# Reading the interface between a minibinder and an EF-hand protein

An isoleucine lies on the target's surface, between a stretch rich in alanine and threonine and a cluster of acidic side chains. The target is an EF-hand domain-containing protein from Actinomycetes, and the binder is a 71-residue minibinder that meets it with two helices.

Target sequence: MTPTATPVLTHKLRHMFALLDTDRDGYLTAADLPAAADRMAAVLPAGQEKAERLRAALGRIWEAHLRHMDGDGTGRLGRAAYERGVRTAVATAPAAFLTAVHEAAAAWLALCDADGDGRIVLDEYLRMGEALGGIAREDMEDAFGRLDRSGDGGLDPVDVHAAVIEFFTSDDPEAAGNWLYGPL

Starting binder sequence: MTPEESVRENQRFLARLQRALRDYRRERRAGRHNSPEGKRADRKYEELLDAMEKMLAKQARELREAERAAQ

Predicted starting complex, target first:
């Protein structure tokens, strides 16, 4: 008998769904992605323009992709439909979906990069993990250590974009991006 | 381009992107990101991100052409 195992990508999508579903009712709506952006902006010293950019980028993920995965037309996206829809989007139209998440990552980098050097230091990353879902400091420190760095102890844009692409596309349990948003 | 050809093109693109990510991570893990090999892997990954944007623009143009042809 071959044992059945949940693919790593499915675990990652469940994790992301849980981070976005802050009222824990099992559904995402049009408000949840902008609300996640607002939580992240609240813990970083960023101006309104960068906060609005992140809010808009996450809102576009809902408008262009997630709301269309709702097969019952209720305006709510359940966990199973989210998992199937994202897997389908990556398999059949990866450029469209990955461009949208790439744009959200770029907005997040701009939000974190208060001094304009293009790097994310550990403290900014820890604040993000807390804002998204109260992820323990130790878990976020471990995640930071797993992500590849450019020689100075920070994450540069390439590290972040690589991790975002890995998170949404890889079934390799050893991929560094698996831990981008904390432990699974 | 047919829908079937579009799917195959996307699958090839995703495979290329995943290979570039593996190369990028391998060089970084080995501490070679500032070596010629590591810099080549970084450039290849950045080129694939640019190609992603171009592929999206191409697909948008093809969709508009197909819609006009169906009128």
């Amino acid at each position: 008998m071959t044992p059945t195992a949940t693919p790593v990508l499915t675990h990652k999508l469940r994790h992301m769904f849980a981070l976005l579903d802050t009222d824990r009712d099992g559904y995402l709506t049009a408000a949840d992605l902008p609300a996640a952006a607002d939580r992240m902006a609240a813990v970083l010293p960023a101006g309104q323009e960068k906060a609005e950019r992140l809010r808009a980028a996450l809102g576009r993920i809902w408008e262009a992709h997630l709301r269309h995965m709702d097969g019952d037309g209720t305006g709510r996206l359940g966990r199973a439909a989210y998992e199937r829809g994202v897997r389908t989007a990556v398999a059949t139209a990866p450029a469209a979906f990955l461009t949208a998440v790439h744009e959200a990552a770029a907005a997040w980098l701009a939000l974190c990069d208060a001094d304009g050097d293009g790097r994310i230091v550990l403290d900014e990353y820890l604040r993000m993990g807390e804002a998204l879902g109260g992820i323990a400091r130790e878990d976020m420190e471990d995640a930071f250590g797993r992500l590849d760095r450019s020689g100075d102890g920070g994450l540069d844009p390439v590290d972040v974009h690589a991790a975002v692409i890995e998170f949404f596309t890889s079934d390799d349990p050893e991929a560094a991006g698996n831990w981008l948003y904390g432990p699974l | 381009m047919t829908p079937e050809e579009s799917v195959r093109e996307n699958q090839r693109f995703l495979a290329r992107l995943q290979r570039a990510l593996r190369d990028y991570r391998r060089e970084r893990r080995a501490g070679r990101h500032n070596s010629p090999e590591g810099k080549r892997a970084d450039r290849k990954y950045e080129e694939l991100l640019d190609a992603m944007e171009k592929m999206l623009a191409k697909q948008a143009r093809e969709l508009r052409e197909a819609e006009r042809a169906a009128q």

All structures and binding outcomes here come from computed models of the complex, not from measurements. Each mutant is compared with the baseline, the best design so far. Mutations are always in the binder, and residues numbered above 71 belong to the target.

## The acidic cluster and the nonpolar face

Q: Put plainly, is R25→Y predicted to help or harm binding?

A: It harms. On helix 1, R25 lies against target E166 and forms a salt bridge with it. Tyrosine cannot supply that positive charge, which may explain the loss, but the mutant's position on the target is too uncertain to assign new contacts.

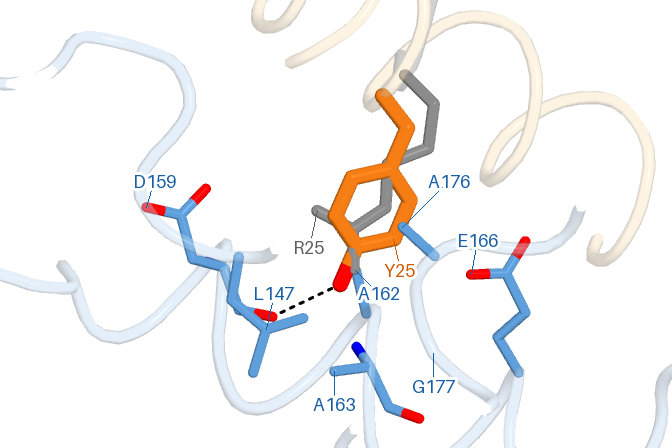
R25→Y, with the old side chain in gray, the new one in orange, and target residues including D159, A162 and E166 in blue. These views use one predicted model apiece and draw its polar contacts as dashes; the description keeps to bonds found in a majority of the models.

Q: Is the M52→E mutant a predicted improvement over the baseline?

A: No, it is a step backward. M52, on helix 2, rests against target A95 and L98. The mutant cannot be placed reliably, but burying a carboxylate against these nonpolar side chains would probably be costly.

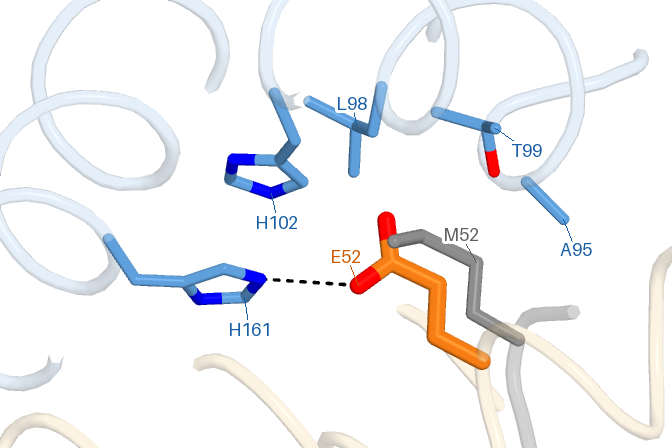
M52→E beside target A95, L98, T99 and H102.

Q: Is D42→R bad news for predicted binding?

A: No, it is good news. D42, on helix 2, has no consistent partner, whereas arginine forms a salt bridge with target D156 and leans on V158. A longer, positive side chain seems to suit this acidic region, although binder Y24 loses contact with target A162. The mutation joins the baseline.

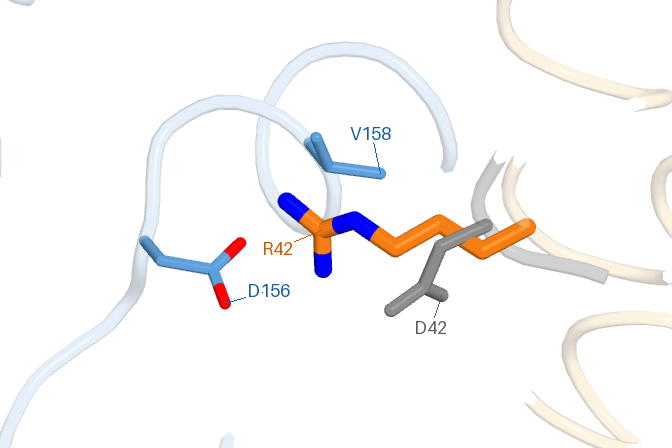
D42→R with target D156 and V158.

Q: Is the Y45→F mutant expected to retain less affinity than the baseline?

A: No, it is predicted to hold far more. On helix 2, Y45 touches target V158, A162 and I165 and hydrogen-bonds to the backbone of A162. Phenylalanine keeps only the V158 and A162 contacts, while binder L49 gains H161 and I165, and helix 1 loses contacts with V90 and T92. The hydroxyl may cost more to bury than its hydrogen bond repays. F45 is carried forward.

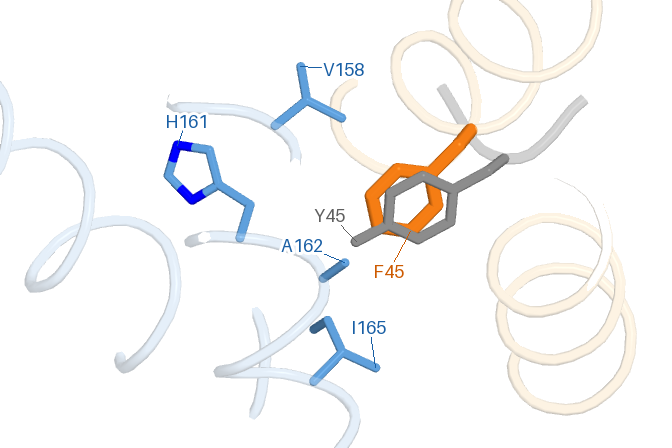
Y45→F among target V158, H161, A162 and I165.

## Around target P94 and I165

Q: Is the N10→D mutant predicted to bind more strongly?

A: No, it appears comparable. Both side chains sit against target A93 and P94, and aspartate adds a hydrogen bond to the backbone of A95. Near the start of helix 1, such a bond may simply replace one with water. N10 stays.

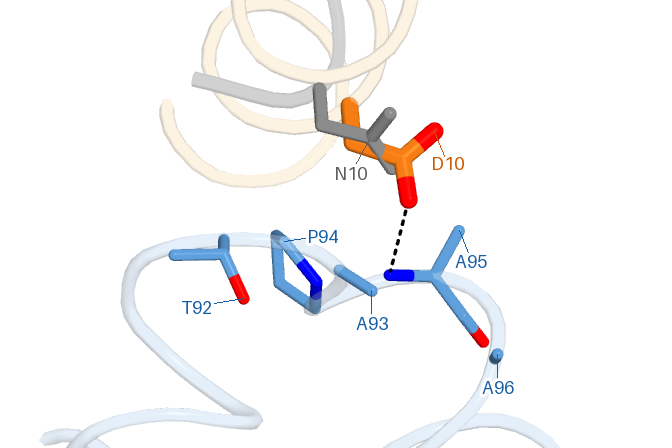
N10→D near target A93, P94 and A95.

Q: Does L17→G help or harm modelled binding?

A: It harms it greatly. L17, on helix 1, covers target I165, while glycine makes no lasting contact. Binder M52 reaches I165 in the mutant, but L49 lets go of it. Removing the leucine probably leaves a hydrophobic gap, and glycine may also loosen the helix.

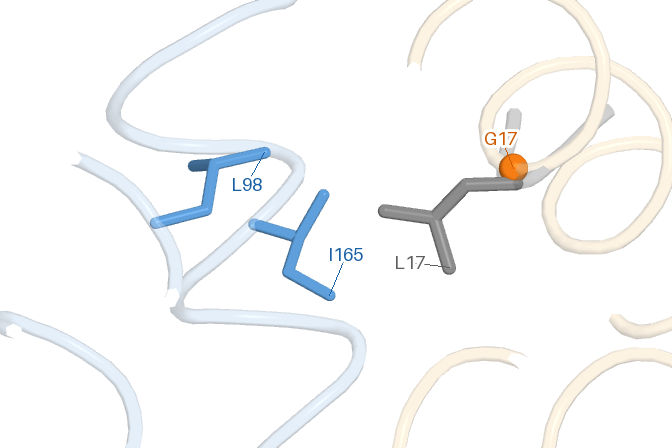
L17→G with target L98 and I165.

Q: Does M52→I improve on the baseline in the predictions?

A: No, it is on par. In this baseline methionine touches target L98 and H102, while isoleucine meets A95, L98 and T99. Unlike glutamate, another medium-sized hydrophobic residue seems an acceptable substitute. The baseline keeps M52.

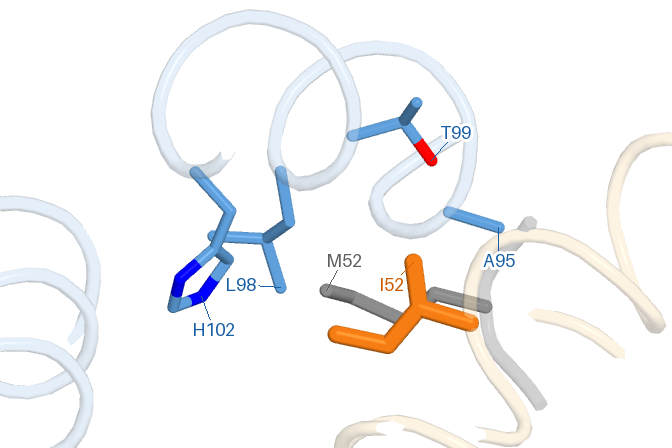
M52→I among target A95, L98, T99 and H102.

## Around target D156 and D159

Q: Would Y24→N be bad news for computed binding?

A: Yes, very bad news. Y24, on helix 1, lies against target V158 and D159 and hydrogen-bonds to D159. Asparagine only grazes V158, and the salt bridge from binder R25 to D159 also disappears. Although it can form hydrogen bonds, asparagine is apparently too short to replace the ring and its hydroxyl.

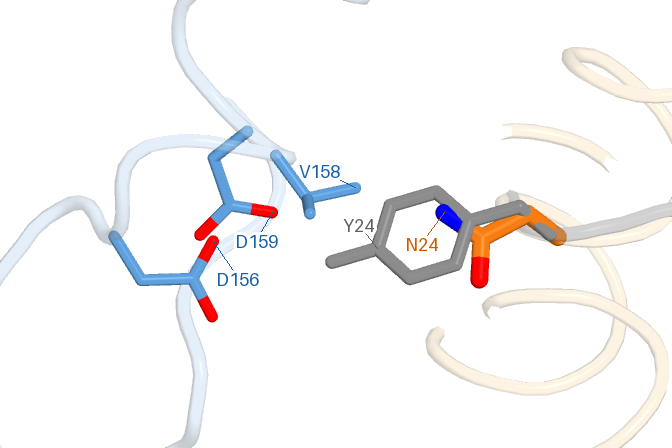
Y24→N beside target D156, V158 and D159.

Q: Does the R42→Y mutant retain less predicted affinity than the baseline?

A: Yes, far less. Tyrosine keeps arginine's contact with target V158 and adds R149, but gives up the salt bridge to D156. Binder R25 also loses its bridge to D159. Since arginine outperforms both aspartate and tyrosine, positive charge is probably what matters here.

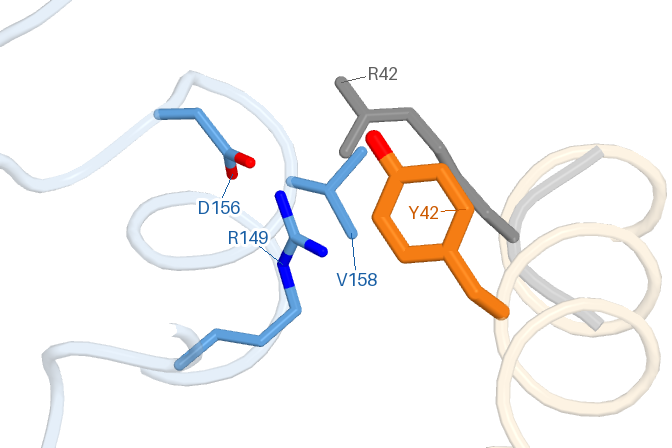
R42→Y with target R149, D156 and V158.

## Along the nonpolar face

Q: Is the L14→Y mutant predicted to bind more strongly?

A: No, it appears to bind more weakly. L14, on helix 1, touches target P94. Tyrosine keeps that contact, reaches L98 and T169, and hydrogen-bonds to T169, while binder F45 replaces L49 against I165. These contacts do not explain the decline, though the ring may be awkward to accommodate.

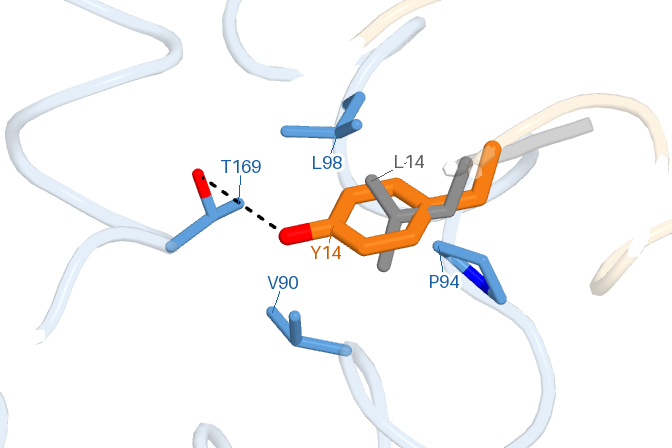
L14→Y among target V90, P94, L98 and T169.

Q: In plain terms, is F45→V expected to help or harm binding?

A: It harms. Phenylalanine spans target V158 and A162, whereas valine merely brushes V158. Taken with the tyrosine comparison, this suggests that position 45 needs both reach and a nonpolar tip.

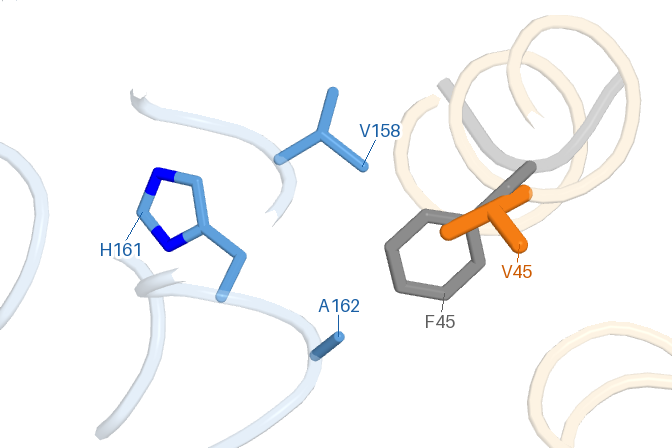
F45→V beside target V158, H161 and A162.

## The stretch from target V90 to H102

Q: Is the V7→H mutant a predicted improvement over the baseline?

A: No, it is on par. Early in helix 1, valine only skims target T92, and histidine does little more with A91. This position seems too peripheral for the swap to matter, and V7 stays.

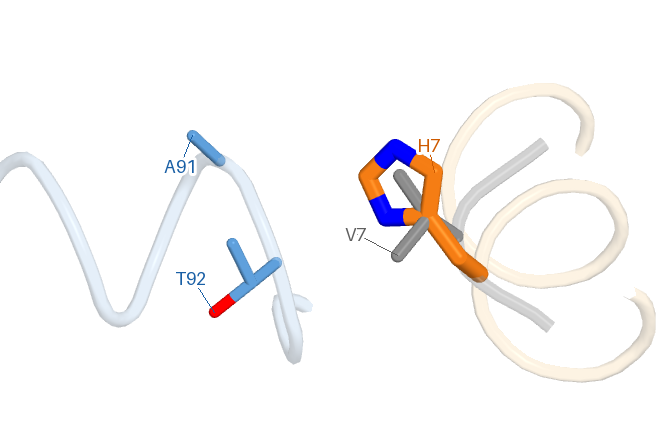
V7→H near target A91 and T92.

Q: Is L56→A bad news for modelled binding?

A: No, it is good news. On helix 2, leucine touches target A96 and T99, and alanine keeps only T99. However, binder M52 gains contact with I165 and a backbone hydrogen bond to T99, and binder E53 hydrogen-bonds to H102, although L49 loses H161. The smaller side chain may let the helix settle closer. A56 enters the baseline.

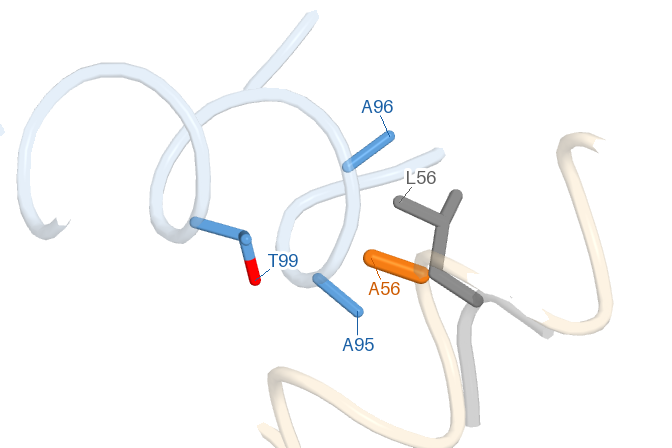
L56→A with target A95, A96 and T99.

Q: Is the L14→K mutant expected to retain less affinity than the baseline?

A: No, it is predicted to retain about the same. Lysine preserves leucine's contact with target P94 and adds V90, while binder Q11 loses a hydrogen bond to the backbone of A91. Its flexible carbon chain may stand in for leucine more easily than a tyrosine ring does. L14 stays.

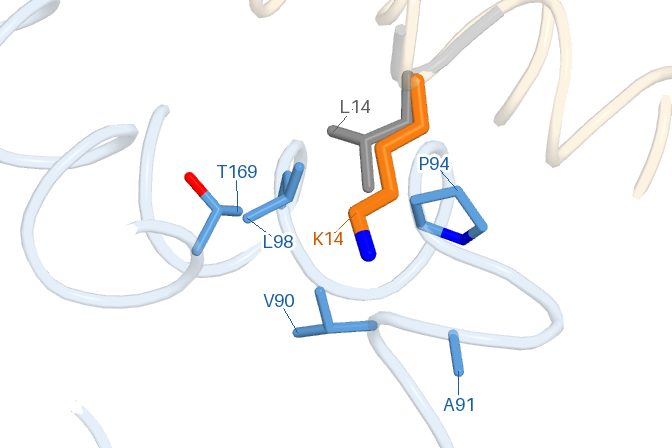
L14→K near target V90, A91 and P94.

Q: Is the M52→Y mutant predicted to bind more strongly?

A: No, it appears to bind more weakly. Methionine now nestles among target A95, L98, T99, H102 and I165. Tyrosine lies against P94, A95 and L98 and hydrogen-bonds to the backbone of A95, but abandons the other partners. Binder E53 also loses its bond to H102. A rigid ring probably fits this hollow less well than methionine or isoleucine.

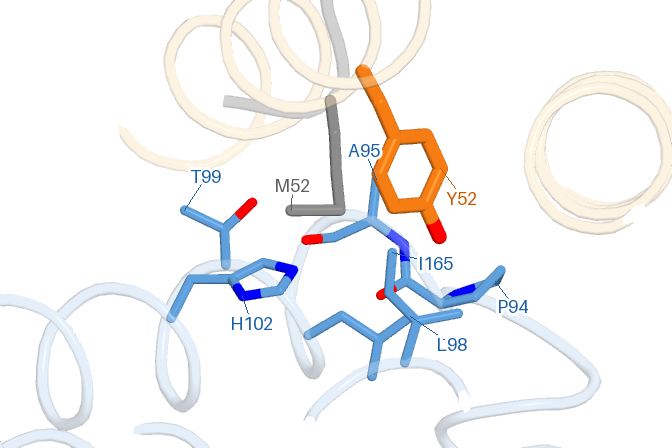
M52→Y among target P94, A95, L98, T99, H102 and I165.

## The whole interface

The best design overall is D42→R/Y45→F/L56→A. It is predicted to bind far better than the starting design, and its interface is modelled with confidence.

Final binder sequence: MTPEESVRENQRFLARLQRALRDYRRERRAGRHNSPEGKRARRKFEELLDAMEKMAAKQARELREAERAAQ

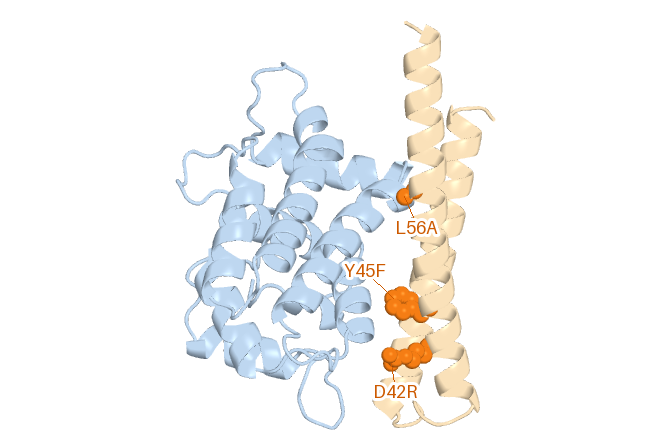
The final complex, with the target in pale blue, the binder in pale orange and the side chains of D42→R/Y45→F/L56→A as orange spheres.

The predictions favor a nonpolar core, with binder L17, L21, L49 and M52 around target I165, and F45 over V158 and A162. Position 45 does best with a plain aromatic ring, and position 52 with a medium-sized hydrophobic side chain. At position 56, alanine is preferred to leucine.

Beside this core, the predictions favor long side chains that complement the target's acids. Binder R42 pairs with D156, R25 reaches D148, D159 and E166, and Y24 offers D159 both a ring and a hydrogen bond. Positions 7 and 10 tolerate the mutations tried, and position 14 accepts lysine as well as leucine.

The models argue against shrinking positions 17, 24 or 45, removing the positive charge at 25 or 42, placing an acid at 52, or using tyrosine at 14, 45 or 52. At those last three positions, a side chain that fits appears to be worth more than an extra hydrogen bond.